# Fitting an antibody to type-4 uracil-DNA glycosylase

An arginine, set in a loop just after a proline and two asparagines, marked the site on type-4 uracil-DNA glycosylase, an enzyme that removes uracil from DNA. The binder was an antibody Fv, with residues numbered sequentially along each chain rather than by an antibody convention.

Target: MPSLLLPGLKECQRCHLYQGATQVVPGDGTVLSSIVFVGEGPGREEDEQGKPFVGRAGQLLNKILADIGVQRQRIYITNTVKCRPPNNRTPFPKELEACSYWLDKELNLIRPKVVVALGSTAFSYFGGRNITRCRGQQIRIKDFILIPTFHPAYLLRNRRSAIYYKVVADILRAFKIIGDVAYDC

Starting design: VH: QVQLQQSGPGLVKPSQTLSLTCGISGDSISSTDVMWNWLRQSPSRGLEWLGRTYYSKTWFNDYAVSMKSRITINPDTSRNQFSLQLNSVTPEDTAVYYCARMTDDYSEDGPTGFDVWGRGTLVTVSS VL: QSVLTQPPSASGTPGQRVTISCSGSSSNIGDHFVNWYQQVPGKPPKLLIYYDDERPSGVSDRFSGSKSGTSASLAISGLQSEDEADYYCEAFDSSLGYGVFGGGTKLTVL

In silico complex, binder last:
């Protein structure tokens, strides 16, 4: 559990989100990972279980990883906010800014080679806008390459198969950069 | 089936407080899956979101930036209803006022949109 | 001024296909889902499309939504006289922190 490496996270009150959340949801995975996935924030299932990406969107992400031959345990997964926004609302800018303290610490500790931003909220942490135009790009950030793509929740709501394959291609590209891909062809 | 029943006076004098109530049947105001909203519609401004109230372990309120100095939205769990109070009204506040349910915010994790609406209350601000 | 821009009117003949546009910016349509509402005169708005292109139960498949960049479109195929109504687009705006609406499009069936 990376919570031992982020002192104070479990007791965090840096913004209002803790007031409506069941618990803090830390990032999950090994701090030795070369690739970090960043989502928006915990949903209902994540809030209840204390683990990121365990609801329907997380299960779809697991399917994508399985389809490209990657075990989820080989990555680190986290969110821009660590507490469920009340009633799943989009985090407010002040909440994102306050909670960015923890994401900064995770990225400095892990020092990944590639970061995958899942959705517009995660992309905005890195200063990005217009996820539809920018998805799939390789954006060089100081110490890593950023690849924005759609959040898996978008795939649950948008049934066009072409968008699914675009997201798969974006994620596959991230693994090709770090050379940690088991080809399933 | 969820229904919203609006009530309140249709005429308010300038500088007074507009006060409306929205009753909920078929759902609970305390549901952690929904948010309860007030909107209004006028020919000059179209549809405007005014604010909302919602419950997740405690009560939360959000208000439109233009309204936040004058608006209060209160839940009443015992009556399963929520209210709108808009202070210091002017003729510019003349509109049809709606209450509406939203099942999720614009979050990436769930459905969004105002899926249930009250029938509307025309409020005229005139002396 | 509405944040999202719609044409004030549109028209079509029965059986035809009509599209209604909605133009926004990267802070709203570009990054967030678009919802569409139908409003028959004298009635409240009714949710017609959510998540860019999904239909609630009971909405005809003649209605479809699409999005490209910072613009969205509502398409109505097989136009019928009962489609005569006002149509509004709506999207979350990250700079404001809440949803914004288009000015509405009055659809006339000729």
């Amino acid at each position: 559990m990376p919570s031992l490496l982020l002192p104070g996270l479990k007791e965090c009150q840096r913004c209002h989100l803790y007031q409506g959340a069941t618990q803090v949801v830390p990032g999950d995975g090994t701090v030795l990972s070369s690739i970090v996935f960043v989502g928006e924030g915990p949903g209902r299932e994540e809030d209840e279980q204390g683990k990121p990406f365990v609801g329907r969107a997380g299960q779809l992400l697991n399917k994508i990883l399985a389809d490209i031959g990657v075990q989820r345990q080989r990555i680190y997964i986290t969110n821009t906010v660590k507490c469920r926004p009340p009633n799943n609302r989009t985090p407010f800018p002040k909440e994102l800014e306050a909670c960015s303290y923890w994401l900064d610490k995770e990225l400095n500790l892990i020092r990944p080679k590639v970061v995958v931003a899942l959705g517009s909220t995660a992309f905005s942490y890195f200063g990005g806008r217009n996820i539809t135009r920018c998805r799939g790009q390789q954006i060089r950030i100081k110490d890593f390459i950023l690849i924005p793509t759609f959040h898996p929740a978008y795939l649950l709501r948008n049934r066009r198969s072409a968008i699914y394959y675009k997201v798969v291609a974006d994620i596959l590209r991230a693994f090709k950069i770090i050379g940690d891909v088991a080809y399933d062809c | 089936q969820v229904q919203l029943q609006q009530s309140g006076p249709g005429l308010v004098k300038p500088s007074q407080t507009l006060s409306l109530t929205c009753g909920i049947s078929g759902d609970s105001i305390s549901s952690t899956d929904v948010m309860w909203n007030w909107l209004r519609q006028s020919p000059s401004r179209g549809l405007e979101w005014l604010g909302r109230t919602y419950y997740s372990k405690t009560w939360f309120n959000d208000y439109a930036v233009s309204m936040k100095s004058r608006i209060t939205i209160n839940p009443d769990t015992s009556r399963n209803q929520f209210s709108l109070q808009l202070n210091s009204v002017t003729p510019e506040d003349t509109a049809v006022y709606y209450c509406a349910r939203m099942t999720d915010d614009y979050s990436e994790d769930g459905p969004t949109g105002f899926d249930v609406w009250g029938r509307g209350t025309l409020v005229t601000v005139s002396s | 001024q509405s944040v999202l821009t719609q044409p004030p009117s549109a028209s079509g003949t029965p059986g035809q296909r009509v599209t209604i546009s909605c133009s926004g910016s990267s802070s709203n349509i570009g990054d967030h889902f678009v919802n569409w509402y139908q409003q028959v005169p004298g009635k409240p708005p009714k949710l017609l499309i959510y998540y860019d292109d999904e239909r609630p139960s009971g909405v005809s498949d003649r209605f479809s939504g699409s999005k490209s960049g910072t613009s969205a479109s509502l398409a109505i195929s097989g136009l019928q006289s009962e489609d005569e109504a006002d149509y509004y687009c709506e999207a979350f705006d990250s700079s404001l922190g809440y949803g914004v609406f288009g000015g509405g499009t009055k659809l006339t069936v000729l």

All structures and effects on binding came from computer prediction, not measurement. Each round altered the best design so far and was judged against it.

## Round 1: Heavy S107I and light Y51N

With heavy S107I in CDR-H3 and light Y51N in CDR-L2, binding was expected to be weaker than for the starting design. One replacement added a greasy side chain and the other removed an aromatic ring. Neither design could be placed reliably on the target, so contacts offered no explanation. The starting design was retained.

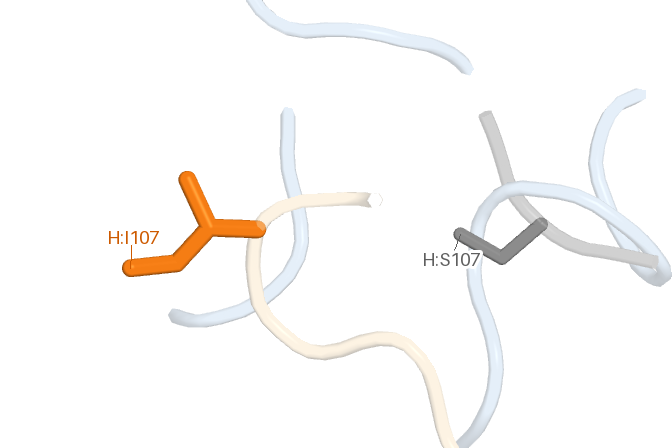
Heavy S107I, with the old binder laid onto the new pose and no target residue near enough to draw; close-ups show old side chains in gray, new ones in orange and target residues in blue. Throughout, dashed lines are the polar contacts of just the one model drawn; the text counts only contacts that most of the models share.

## Round 2: Heavy F60W

Heavy F60W, in CDR-H2, was predicted to benefit binding. The antibody now adopted a well-defined pose, with the tryptophan against target H16, Q19, G20 and P86. Its larger ring system probably covered this patch more fully than phenylalanine could. The replacement was kept.

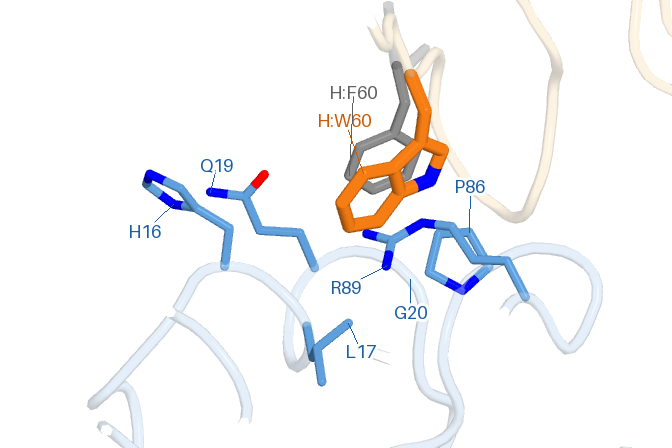
Heavy F60W with target H16, L17, Q19, G20, P86 and R89.

## Round 3: Heavy S56N

Heavy S56N, also in CDR-H2, greatly diminished predicted binding. The serine had rested against target P86, whereas the variant had no dependable pose. Space beside the proline may have been too tight for an amide. Serine stayed.

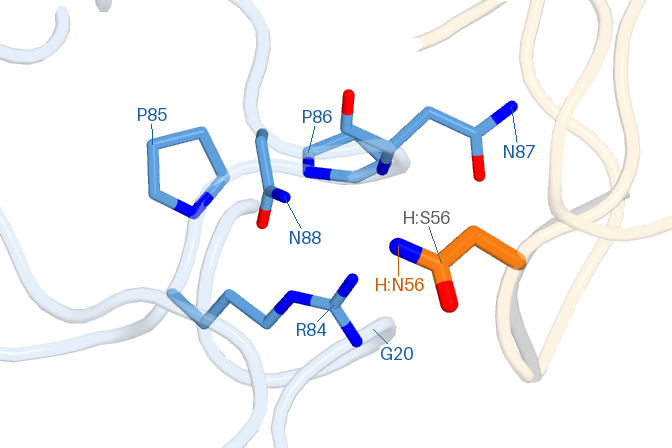
Heavy S56N, laid onto the earlier pose, with target G20 and R84 through N88.

## Round 4: Heavy W60S and light G30F

After heavy W60S and light G30F, modelled binding deteriorated sharply. The tryptophan had covered the target patch around H16, while the CDR-L1 glycine had hydrogen-bonded through its backbone to target T132. The variant's placement became uncertain. Losing the ring or crowding the glycine's position could each have been responsible, and both replacements were discarded.

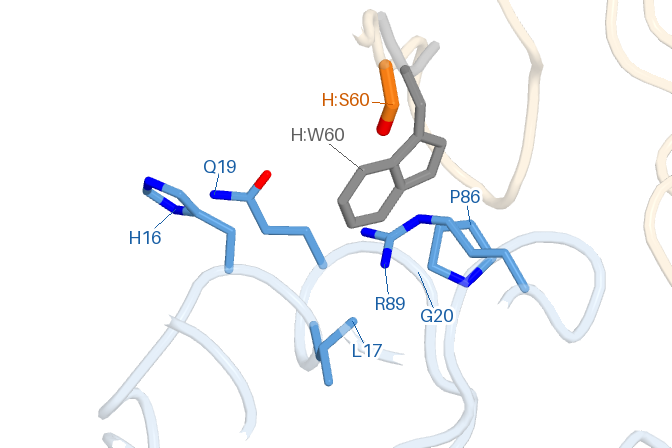
Heavy W60S, laid onto the earlier pose, with target H16, L17, Q19, G20, P86 and R89.

## Round 5: Heavy M35Q

The computed verdict on heavy M35Q was a large loss. This CDR-H1 methionine had lain against target R89, and with glutamine no convincing pose emerged. An arginine offers a hydrocarbon stem as well as a charge, and a nonpolar neighbour probably suited it better than an amide of similar length. Methionine was retained.

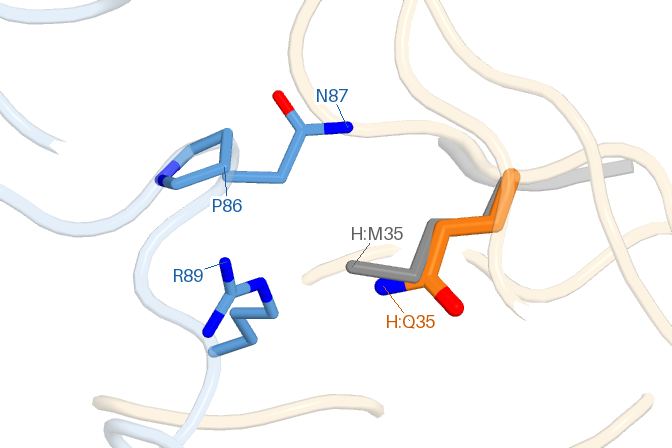
Heavy M35Q with target P86, N87 and R89.

## Round 6: Heavy S56L and light S26T

The variant with heavy S56L and light S26T was expected to bind far more weakly. The heavy serine had touched target P86 and the light one, in CDR-L1, target N130, but the variant could not be positioned with confidence. Leucine, like asparagine earlier, may have been too large at heavy 56, although the threonine could also have contributed. Neither was kept.

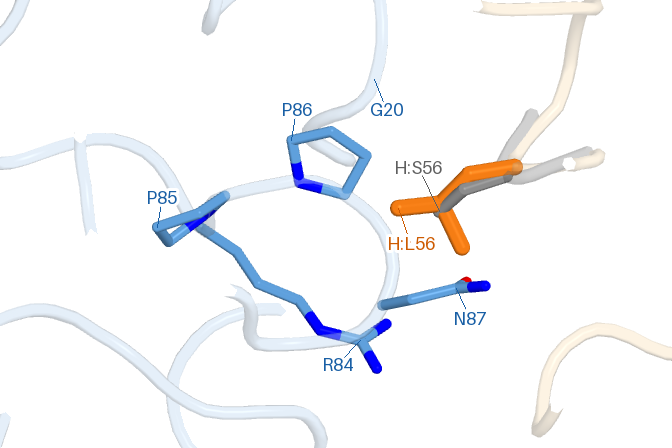
Heavy S56L, laid onto the earlier pose, with target G20 and R84 through N87.

## Round 7: Heavy D104E and light S94R

Together, heavy D104E and light S94R were predicted to be beneficial. In CDR-H3, the aspartate had sat against target N87, while the longer glutamate only brushed N87 and N88. In CDR-L3, the serine had grazed target P93, while arginine reached the helix at target S124.

Elsewhere, heavy K57 gained contact with target A21, but heavy Y106 lost target N88 and heavy E108 drew back from target R56. The arginine's reach may have helped, though neither replacement was tested alone. Both were carried forward.

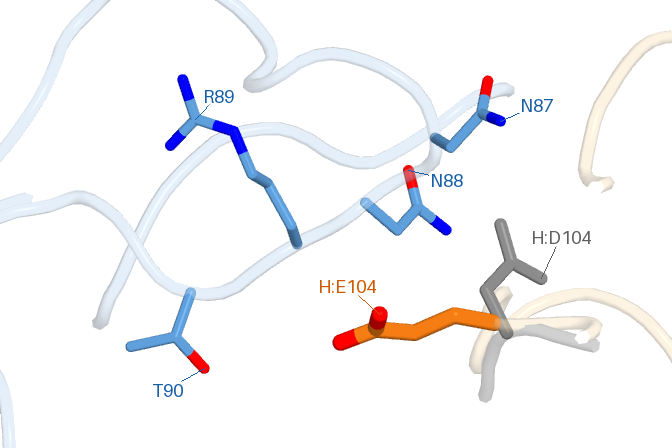
Heavy D104E with target N87, N88, R89 and T90.

## Round 8: Heavy K57R

Heavy K57R, in CDR-H2, strongly reduced predicted binding. Lysine had lain along target G20, A21 and T22, and arginine left the pose unresolved. Since the charge was unchanged, the broader guanidinium group probably fitted this loop poorly. Lysine stayed.

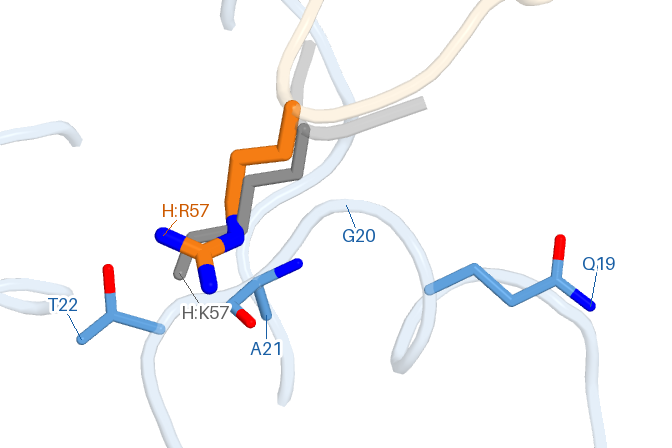
Heavy K57R with target Q19, G20, A21 and T22.

## Round 9: Heavy E108P

Modelled binding improved after heavy E108P in CDR-H3. Glutamate had only skimmed target R56, whereas proline settled against it and made a backbone hydrogen bond to target R159. The backbone of heavy T32 also gained a hydrogen bond to target N87. Proline restricts backbone motion and may have held the loop in a useful shape. It was kept.

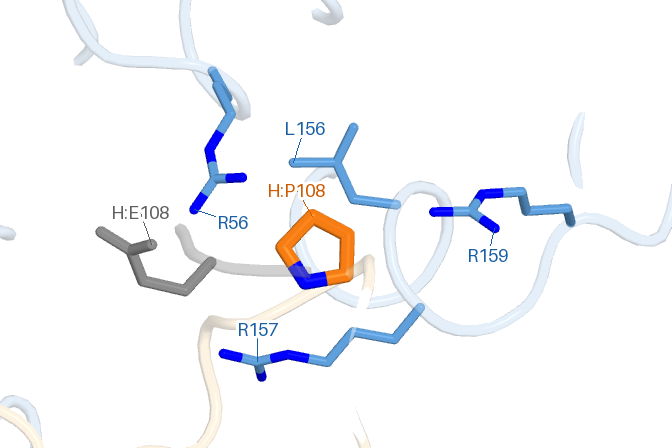
Heavy E108P, with the old binder laid onto the new pose, beside target R56, L156, R157 and R159.

## Round 10: Heavy P108S

Heavy P108S was computed to be a loss. Serine touched target H151 but gave up the proline's contacts with target R56 and R159. Proline had now outperformed both a long acidic residue and a small polar one, suggesting that its rigid, nonpolar ring mattered. It remained in place.

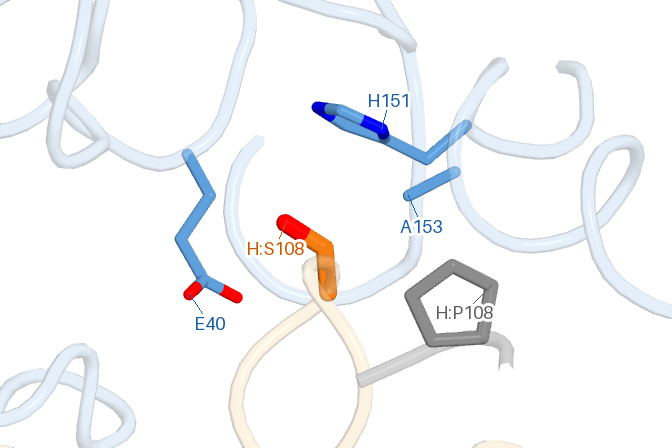
Heavy P108S, with the old binder laid onto the new pose, beside target E40, H151 and A153.

## Round 11: Light E54Q and light F92L

With light E54Q and light F92L, binding was expected to exceed that of the best design so far. In CDR-L2, glutamate had been at the fringe of target R157, N158 and R159, and glutamine stayed at the fringe of the first two. In CDR-L3, leucine preserved phenylalanine's contact with target T90.

The larger changes lay elsewhere. Light G30 gained a backbone-to-backbone hydrogen bond with target T132 and light R94 met target R129, while heavy E104 lost a hydrogen bond to target N88. The pair may have reseated the light chain, and both were kept.

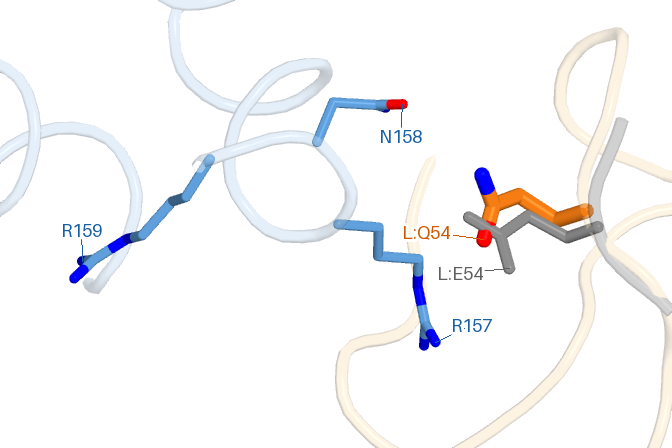
Light E54Q with target R157, N158 and R159.

## Round 12: Light G97A

Light G97A, in CDR-L3, was predicted to favor binding. Glycine had scarcely reached target F92, but alanine rested against it, plausibly because the added methyl group filled a small gap by the ring. Heavy P108 also gained contacts with target E40, H151 and A153, while light D52 lost a hydrogen bond to target Y154. Alanine was carried forward.

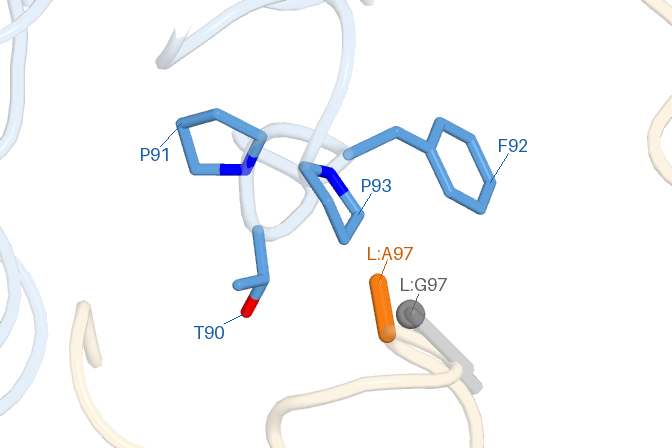
Light G97A with target T90, P91, F92 and P93.

## Round 13: Heavy S107D and light F33D

Heavy S107D and light F33D together greatly diminished predicted binding. Heavy S107 had made no consistent contact, and its replacement formed salt bridges with target R56 and R159. In CDR-L1, light D33 paired with target R157, giving up the phenylalanine's contact with target Y154.

Heavy E104 gained a salt bridge to target R44, and heavy M35 and T58 met target N87 and Q19, respectively. However, heavy T32, Y54 and E104 all lost their contacts with N87. Salt bridges carry a cost in shedding water, and these may not have repaid the lost aromatic and loop contacts. Both replacements were discarded.

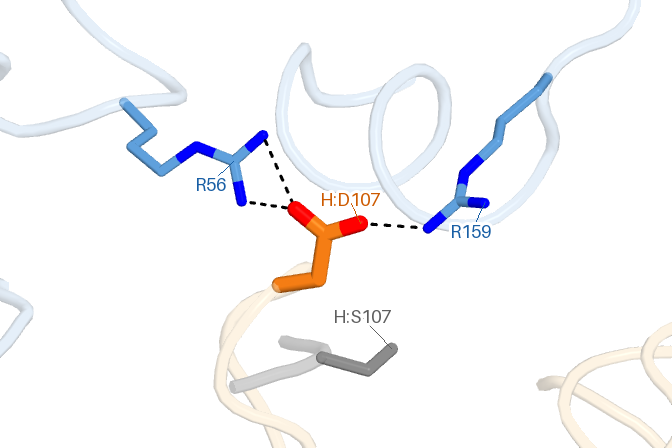
Heavy S107D, with the old binder laid onto the new pose, beside target R56 and R159.

## Round 14: Light Y51R

After light Y51R, modelled binding deteriorated markedly. Tyrosine had lain against target R157, and the variant had no trustworthy pose. An aromatic face suits an arginine, whereas a second arginine could repel it. Asparagine, tried with another replacement in round 1, also lacked that ring. Tyrosine was retained.

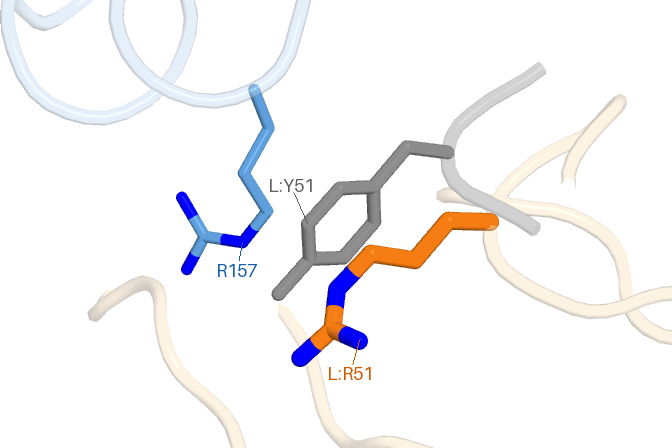
Light Y51R with target R157.

## The resulting design

The best design overall came from round 12. It carried heavy F60W, D104E and E108P, with light E54Q, F92L, S94R and G97A. Its interface was modelled with confidence, and its predicted binding was far better than that of the starting design.

Final design: VH: QVQLQQSGPGLVKPSQTLSLTCGISGDSISSTDVMWNWLRQSPSRGLEWLGRTYYSKTWWNDYAVSMKSRITINPDTSRNQFSLQLNSVTPEDTAVYYCARMTEDYSPDGPTGFDVWGRGTLVTVSS VL: QSVLTQPPSASGTPGQRVTISCSGSSSNIGDHFVNWYQQVPGKPPKLLIYYDDQRPSGVSDRFSGSKSGTSASLAISGLQSEDEADYYCEALDRSLAYGVFGGGTKLTVL

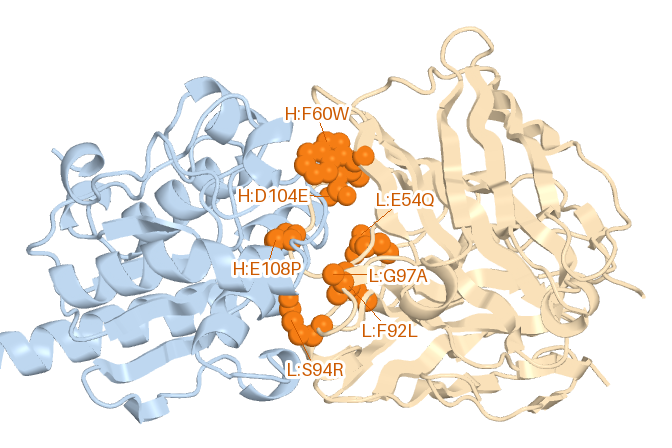
The final complex, with the target in pale blue, the binder in pale orange and side chains that differ from the start as orange spheres.

## What the target asked of a binder

Around the target loop from P86 to R89, the predictions favored tryptophan at heavy 60, a small serine at heavy 56 and methionine at heavy 35, with lysine at heavy 57 along target G20 to T22. Target R89 also received a hydrogen bond from heavy Y54 and a salt bridge from heavy D62, though neither residue was varied.

Elsewhere, they favored proline at heavy 108, alanine at light 97 against target F92, and tyrosine at light 51 against target R157. Evidence from paired replacements, and thus less certain, supported phenylalanine at light 33 beside target Y154, glycine at light 30 beside target T132, and arginine at light 94 reaching the helix around target S124.

The predictions argued against enlarging heavy 56 or 57, making heavy 35 polar, and placing a positive charge at light 51. Even on this arginine-rich surface, they did not favor new salt bridges gained at the expense of close, well-fitting contacts.